# Editing a minibinder against a cyanobacterial-group four-helix bundle

The target was a four helix bundle protein from the Cyanobacteriota/Melainabacteria group.

Target sequence: MKFKDISIPGYQNEDIRKTEKSDTQSRKSDKKEPIVPRHERLWVWRKAHELMILIYNLCKKLPKQEYYRLIDQIQRSSKSVADNIAEGNSSYYFNNKIKSYYVSRKEAGETQGHIREMENKRYINSDLSEAMISEYEEVMRGINGLINKVCQLRDLYNSKGSKRT

Starting binder: DDDDDDDFDSLLFTAFRPLRLFVVLLARSDDSDDDDLRRRFFRLYRSFRRFVDDARRDDSASSEDGRRKLRRAGRALAALAAALAKKKRR

A model of the two together, with the target as the first chain:
């Protein structure tokens, strides 16, 4: 039994399957319709993903002595920002969503530290460093927005006696 | 809400394509002649970032005037990046 999707208990939520355009099969004449994962519709995920790609391209120019050091660290942290947004978006329980989004925000802050290290090691100039750090500030603001929405929804469900925590 | 997200996403991404191009070009450039294009690009980029940050704080990015200013700044950033790319081809 393979789960292509997240096998977290929250994934078994029937609402997730309905939001994949329940009439996708009814469009049989267009059987090759693209499936866009839900998290790819989030601007915050797309920006985090593009920043990860930018960092990947930037790391190609770093000296090989950084391969198992700064390169490994920044590629891991920048990837983790995007991955935890996707994980949070796919999680069923509000508290699990919030936890994943907090990890993403933490990893964005760590990535900013690695960017500053690139600047201090003179791999990039301060203009580029400040630009990338600013873009991660915007990502963190977007993650805060996601967290706030989940917290508000959780609080609403709790006030109605829901057990969806 | 999808429409709002798409519009704002478009504005947020106007700087990313030029920024990626500059990553490649800045790493190749030690030439002081390129410093002028670099300074102009990042001066405009900082103005763009400040405008976005202010608009989010004040919620004025939803105005039609604010969106128009963001698109104009994004096009100017793309033009500067393209000019640098053309210069670096030879």
């Amino acid at each position: 039994m393979k789960f292509k999707d997240i096998s977290i208990p929250g994934y078994q939520n029937e609402d997730i399957r309905k939001t994949e355009k329940s009439d996708t099969q009814s469009r049989k004449s267009d059987k090759k319709e693209p499936i866009v994962p839900r998290h790819e519709r989030l601007w915050v995920w797309r920006k985090a993903h593009e920043l990860m790609i930018l960092i990947y391209n930037l790391c190609k120019k770093l000296p090989k002595q950084e391969y198992y050091r700064l390169i490994d660290q920044i590629q891991r942290s920048s990837k983790s920002v995007a991955d935890n947004i996707a994980e949070g978006n796919s999680s069923y329980y509000f508290n699990n969503k919030i936890k994943s989004y907090y990890v993403s925000r933490k990893e964005a802050g760590e990535t900013q530290g690695h960017i500053r290290e690139m600047e201090n090691k003179r791999y990039i100039n301060s203009d580029l460093s400040e630009a990338m750090i600013s873009e991660y500030e915007e990502v963190m603001r977007g993650i805060n927005g996601l967290i706030n929405k989940v917290c508000q929804l959780r609080d609403l469900y709790n006030s109605k006696g829901s057990k969806r925590t | 809400d999808d429409d709002d997200d798409d519009d704002f996403d478009s504005l947020l991404f106007t700087a990313f394509r030029p920024l990626r191009l500059f990553v490649v070009l800045l790493a190749r450039s030690d030439d002081s002649d390129d410093d002028d294009l670099r300074r102009r690009f990042f001066r405009l980029y900082r103005s763009f970032r400040r405008f976005v940050d202010d608009a989010r704080r004040d919620d004025s990015a939803s105005s039609e005037d604010g969106r128009r200013k963001l698109r104009r700044a994004g096009r100017a950033l793309a033009a500067l990046a393209a000019a640098l790319a053309k210069k670096k081809r030879r």

All structures and binding effects below were computed rather than measured, and remain predictions however plausible they seem.

## 1. Y45W and D53Y

On binder helix 2, Tyr45 packed against the target's Ala131 and hydrogen-bonded to Glu135, while Asp53 paired with target Arg141. The candidate was a far poorer predicted binder than the start. It had no reliable pose, perhaps because both polar links were disrupted.

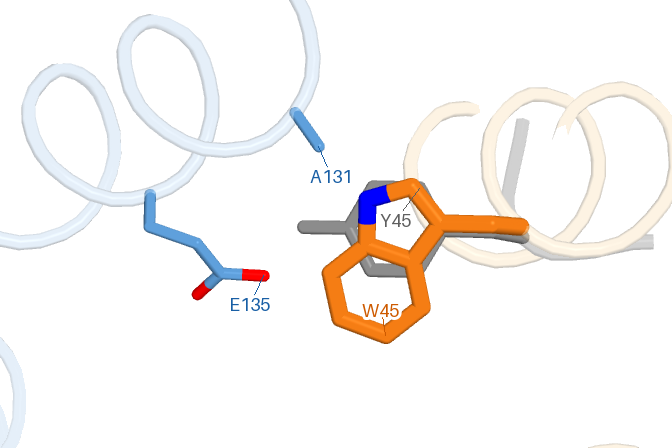
Y45W near target Ala131 and Glu135, with the old side chain gray, the new one orange and target residues blue. In every panel, a dashed line is a polar contact in that particular model; the description keeps to bonds found in a majority of the models.

## 2. F16Y, F42M and R56Y

The binder's Phe16 (helix 1) touched target Leu51 and Glu135. On its helix 2, Phe42 lay against target Asp127, Leu128 and Ala131, and Arg56 paired with Glu138. Predicted binding was essentially unchanged. Tyr16 packed against target Glu50, Leu51 and Leu54 and hydrogen-bonded to the Leu51 backbone, possibly offsetting Met42's move away from Leu128 and Tyr56's missing salt bridge.

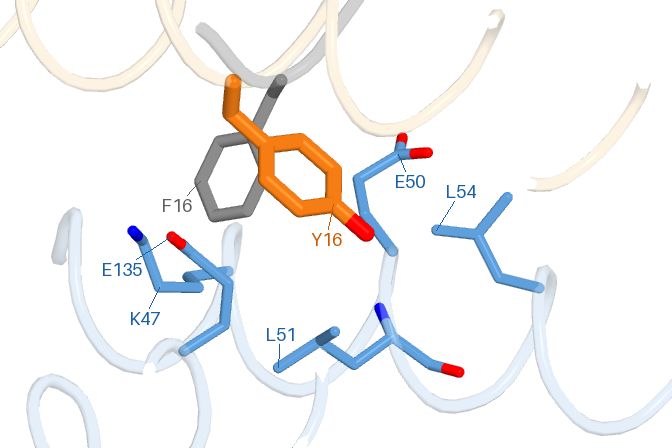
F16Y beside target Glu50, Leu51 and Leu54.

## 3. D6L and F13M

On binder helix 1, Asp6 had no lasting contact, and Phe13 rested on target Arg46 and Lys47. The result was a comparable predicted binder. Leu6 stayed free and Met13 kept both contacts, suggesting that a ring was unnecessary there.

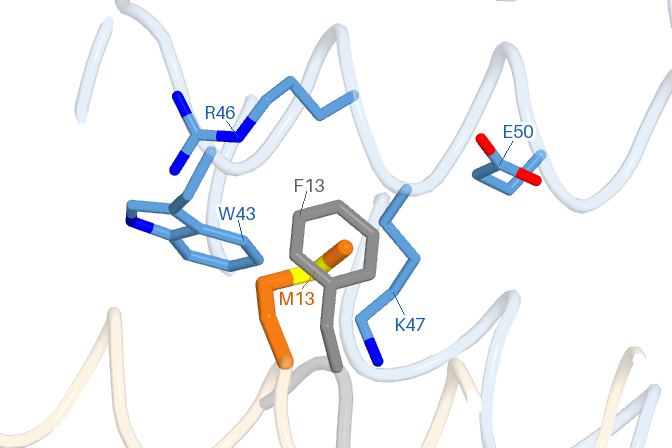
F13M beside target Arg46 and Lys47.

## 4. V23L

The binder's Val23, on helix 1, met target Leu54, Leu58 and Leu128. This edit gave a better predicted binder, which became the running best. Leu23 retained Leu54 and Leu128, and its longer side chain may have fitted this hydrophobic patch better. The pose also shifted, pairing binder Arg17 with target Glu50 and moving binder Arg49 away from like charges.

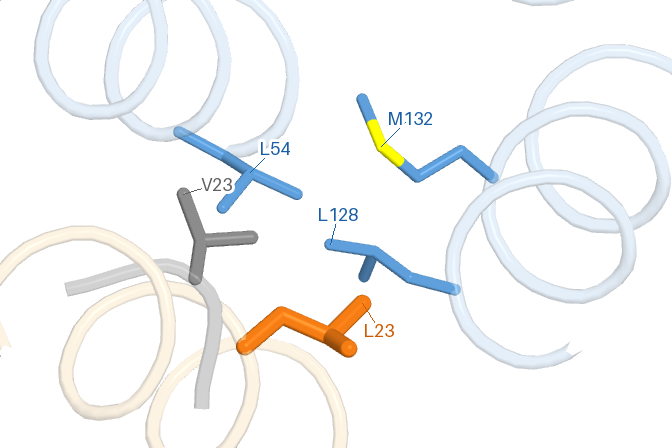
V23L among target Leu54, Leu128 and Met132.

## 5. D1M and F42I

The binder's terminal Asp1 grazed target Arg38 and Leu42, while its Phe42 covered target Asp127, Leu128 and Ala131. The candidate was a poorer predicted binder than the running best. Met1 found no stable partner and Ile42 kept only Asp127, so lost hydrophobic packing was a plausible cause.

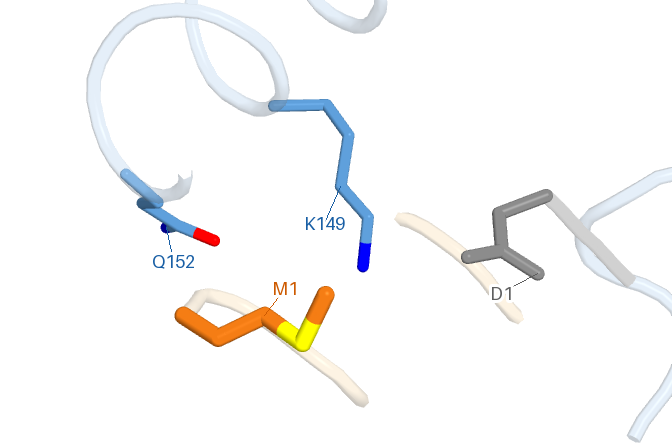
D1M with target Lys149 and Gln152.

## 6. F13D, R20F and R49N

The binder's Phe13 touched target Trp43, Arg46 and Lys47. Its Arg20 (helix 1) paired with target Glu50 but sat near Lys47, and its Arg49 (helix 2) paired with target Glu138. This was neither a better nor a poorer predicted binder. Asp13 made little contact, Phe20 packed against target Glu50 and Leu54, and Asn49 hydrogen-bonded to target Ser134. These new contacts may have balanced the losses.

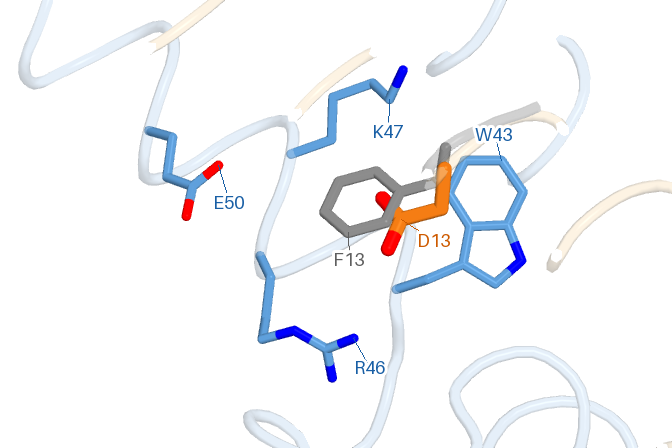
F13D near target Trp43, Arg46 and Lys47.

## 7. D9E and Y45A

Binder Asp9, on helix 1, leaned on target Trp43, and binder Tyr45 linked target Ala131 and Glu135. A much poorer predicted binder resulted, with no dependable pose. Losing the tyrosine's ring and hydroxyl seemed likelier to matter than lengthening an acid, though the edits were not separated.

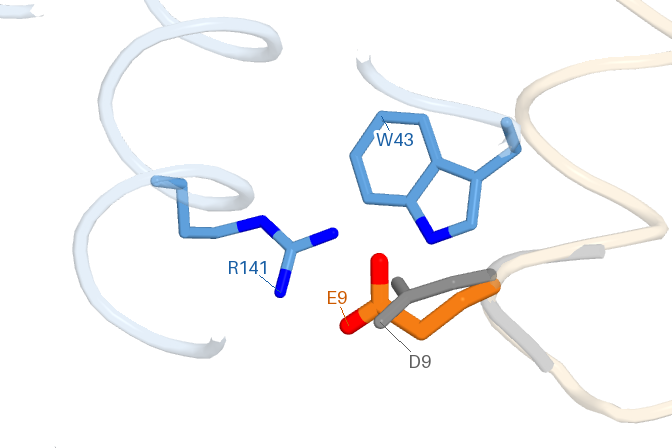
D9E near target Trp43 and Arg141.

## 8. R20G and F42I

The binder's Arg20 formed a salt bridge with target Glu50, and its Phe42 lay over target Asp127, Leu128 and Ala131. The candidate was a far poorer predicted binder, and its placement was uncertain. F42I had cost less in candidate 5, so glycine probably added harm by removing a side chain and loosening helix 1.

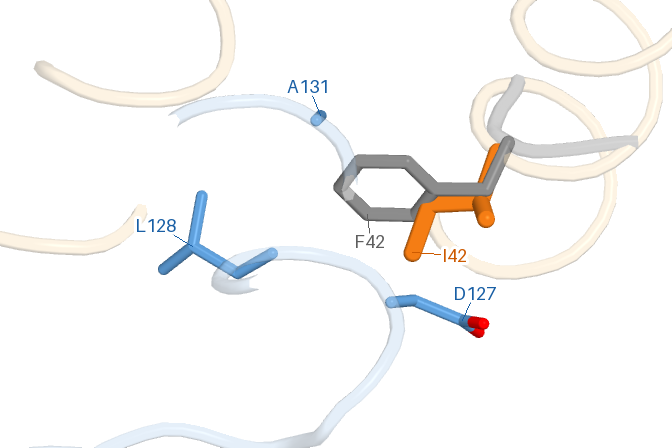
F42I near target Asp127, Leu128 and Ala131.

## 9. D4M

Asp4, early in binder helix 1, had no persistent partner. The edit left an equivalent predicted binder. Met4 only brushed target Lys4 and Lys149, apparently too peripheral a contact to matter.

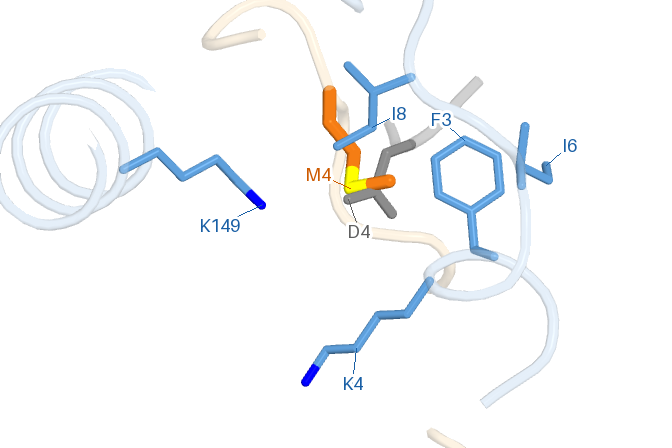
D4M near target Lys4 and Lys149.

## 10. R20I, A27I and A76R

Binder Arg20 sat by target Glu50 and Lys47. Binder Ala27, late in helix 1, touched target Asn57 and Leu58, its backbone hydrogen-bonded to Lys61. Ala76, on binder helix 3, lay off the interface. The three edits produced a far better predicted binder and were carried forward.

Ile27 kept the backbone bond and packed against target Leu54, Leu58 and Lys61. Ile20 lightly touched target Glu50, Leu51 and Leu54, and Arg76 stayed free. Fuller coverage of the leucines and relief of repulsion from Lys47 may both have helped, but no edit was isolated.

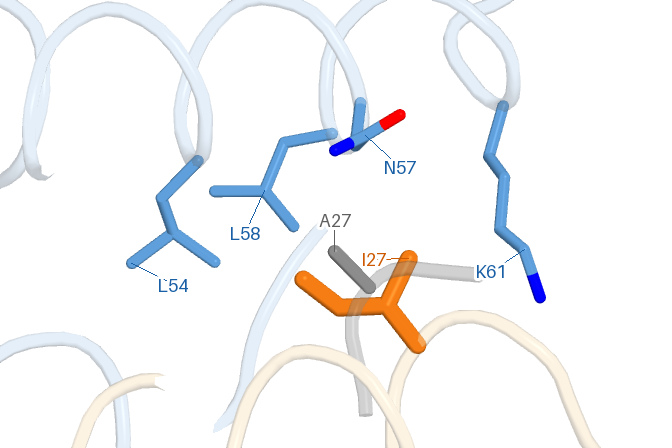
A27I among target Leu54, Asn57, Leu58 and Lys61.

## 11. I20Q and F42A

The binder's Ile20 skimmed target Glu50, Leu51 and Leu54, and its Phe42 now rested on target Asp127. This candidate was a much poorer predicted binder than the running best. Gln20 hydrogen-bonded to Glu50 and Ala42 still touched Asp127, but binder Phe16 lost target Glu50 and Leu51. The new bond apparently could not replace the lost nonpolar packing.

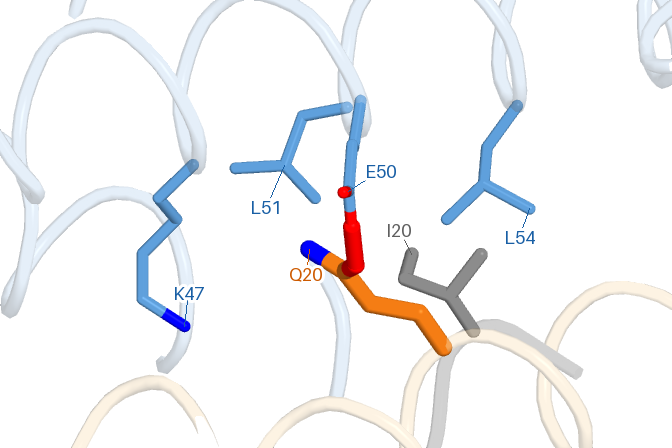
I20Q near target Glu50, Leu51 and Leu54.

## 12. D1N and R49H

Binder Asp1 had no regular contact, while binder Arg49 paired with target Glu138. Predicted binding stayed level. Asn1 remained free and His49 hydrogen-bonded to target Glu135, again suggesting that a polar contact could replace this salt bridge.

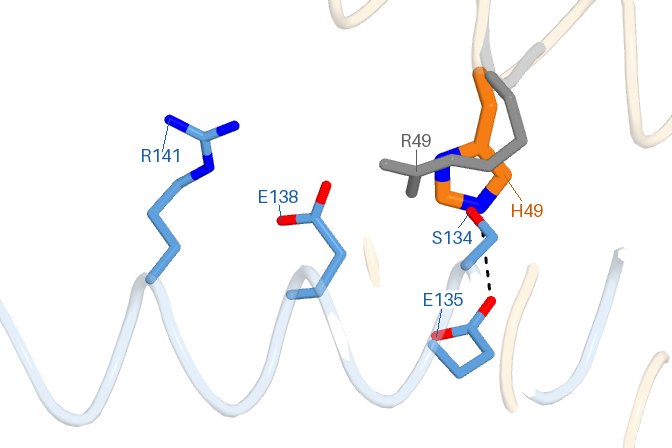
R49H near target Glu135 and Glu138.

## 13. Y45E

The binder's Tyr45 packed against target Ala131 and hydrogen-bonded to Glu135. This edit alone made a far poorer predicted binder, without a credible pose. Glutamate probably brought repulsion from Glu135, but the earlier tryptophan and alanine results suggested that the tyrosine's particular shape and hydroxyl also mattered.

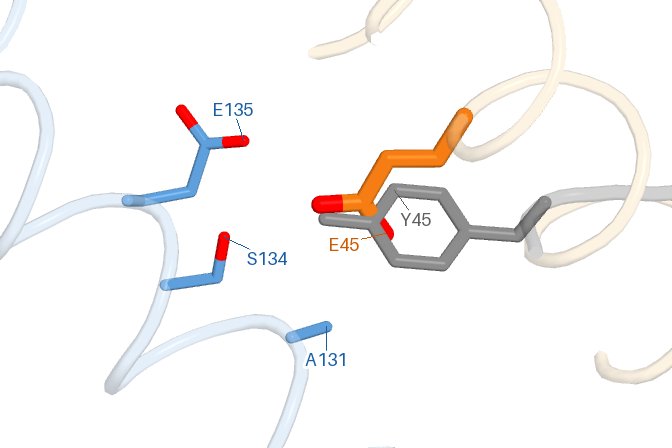
Y45E near target Ala131, Ser134 and Glu135.

## 14. D2E and L23Y

Binder Asp2 had no settled contact, and binder Leu23 sat against target Leu54 and Leu128. The pair gave a much poorer predicted binder. Glu2 gained several target contacts, including a salt bridge with Lys97 and a hydrogen bond to Tyr101. Tyr23 kept both leucines, but binder Ile27 lost Leu54. The larger ring may have crowded the patch, although the contacts did not explain so large a drop.

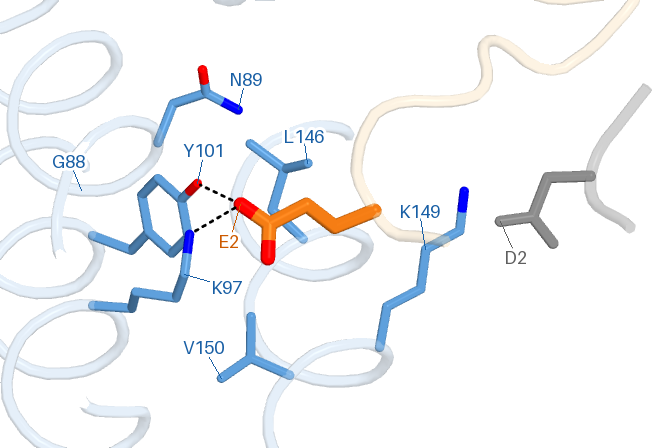
D2E near target Lys97, Tyr101 and Lys149.

## 15. V24T and A55Y

Val24, on binder helix 1, grazed target Leu54, while Ala55, on binder helix 2, had no stable contact. The candidate was a better predicted binder and became the running best. Thr24 still only grazed Leu54, and Tyr55 found no partner. Binder Ile20 settled against target Glu50, but the contacts otherwise left the gain unexplained.

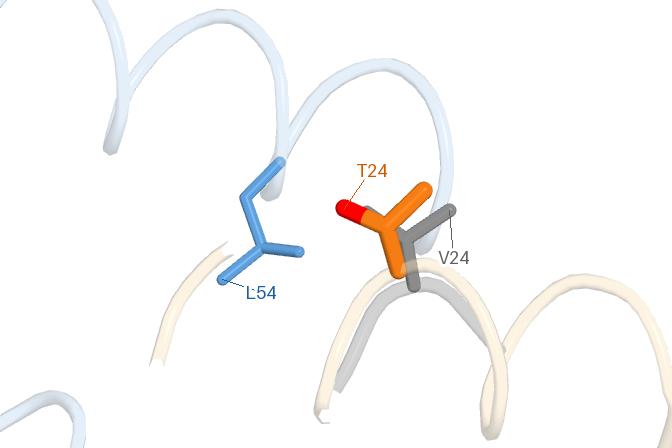
V24T beside target Leu54.

## 16. F16D

The binder's Phe16 spanned target Lys47, Glu50, Leu51 and Glu135. Its replacement yielded a far poorer predicted binder. Asp16 formed a salt bridge with Lys47 but sat near the like-charged Glu135. That repulsion and the loss of the ring's packing probably outweighed the new pair.

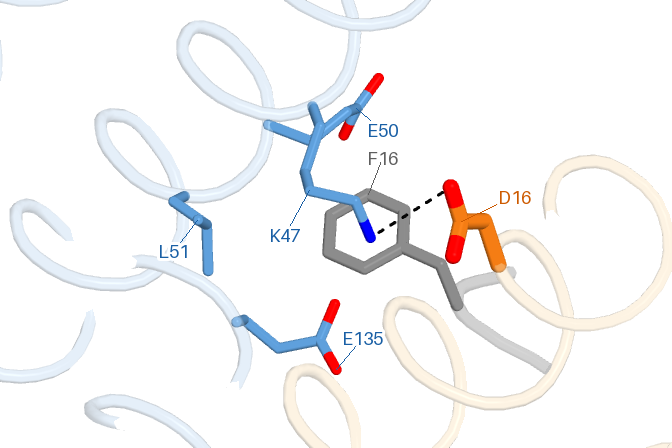
F16D among target Lys47, Glu50, Leu51 and Glu135.

## 17. D35E and D53N

Neither Asp35 nor Asp53, both on binder helix 2, had a lasting contact in the running best. The result was a similar predicted binder. Both replacements also stayed off the target, which probably explained the tolerance.

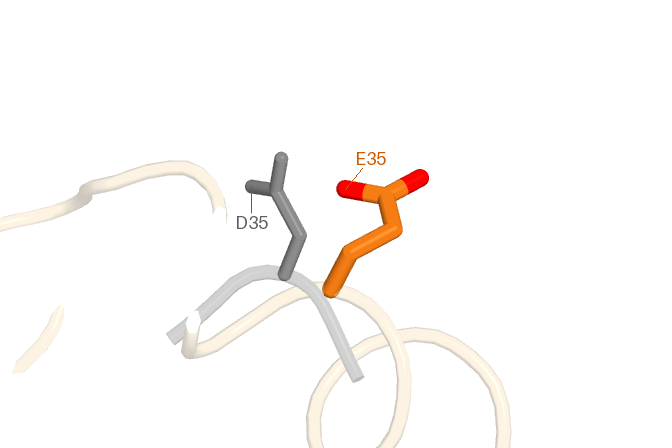
D35E, with no target residue close enough to be drawn.

## 18. F16R, R28L and F42Y

Binder Phe16 touched target Lys47, Glu50, Leu51 and Glu135. Binder Arg28, on helix 1, brushed target Lys61, and binder Phe42 covered target Asp127 and Leu128. The candidate was a far poorer predicted binder and had no reliable pose. A second charged replacement of Phe16 was a likely cause, though the other edits may have contributed.

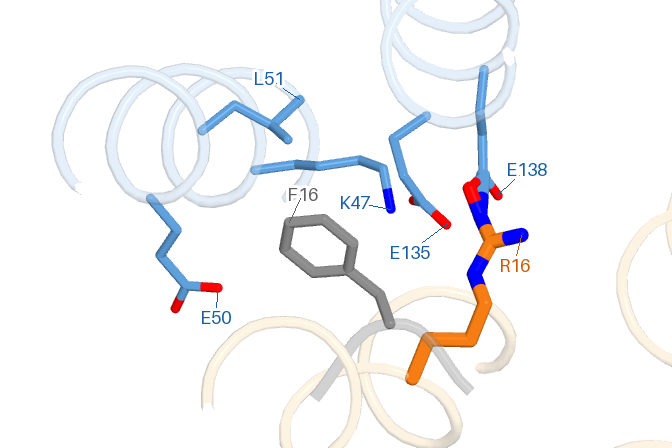
F16R near target Lys47, Glu50, Leu51 and Glu135.

## The final design

Candidate 15 was the overall best, carrying R20I, V23L, V24T, A27I, A55Y and A76R. It was a far better predicted binder than the start, with a confidently modelled interface.

Final binder: DDDDDDDFDSLLFTAFRPLILFLTLLIRSDDSDDDDLRRRFFRLYRSFRRFVDDYRRDDSASSEDGRRKLRRAGRRLAALAAALAKKKRR

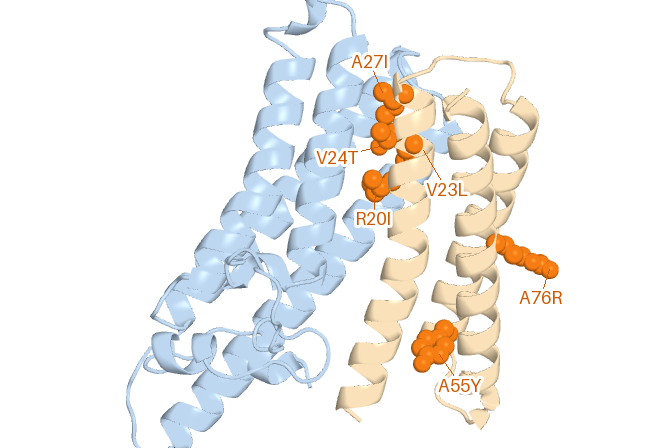
The final complex, with the target pale blue, the binder pale orange and side chains that differ from the start as orange spheres.

## What the target wants

The predictions favored two aromatic anchors on the binder: Phe16 across target Leu51 and its charged neighbors, and Tyr45 against target Ala131 and Glu135. Position 16 also accepted tyrosine, whereas every candidate that replaced Tyr45 lost its pose. They also favored aliphatic side chains along binder helix 1, with Leu23 and Ile27 covering target Leu54, Leu58 and Leu128, and Ile20 beside target Glu50. Binder position 42 appeared to suit phenylalanine or methionine, though it was never edited alone.

Binder positions 13, 49 and 56 tolerated change in combined edits, and the salt bridges to target Glu138 seemed replaceable. The predictions argued against charge at binder position 16 and against replacing Tyr45. Less certainly, they disfavored glycine or glutamine at 20, tyrosine at 23, and isoleucine, alanine or tyrosine at 42.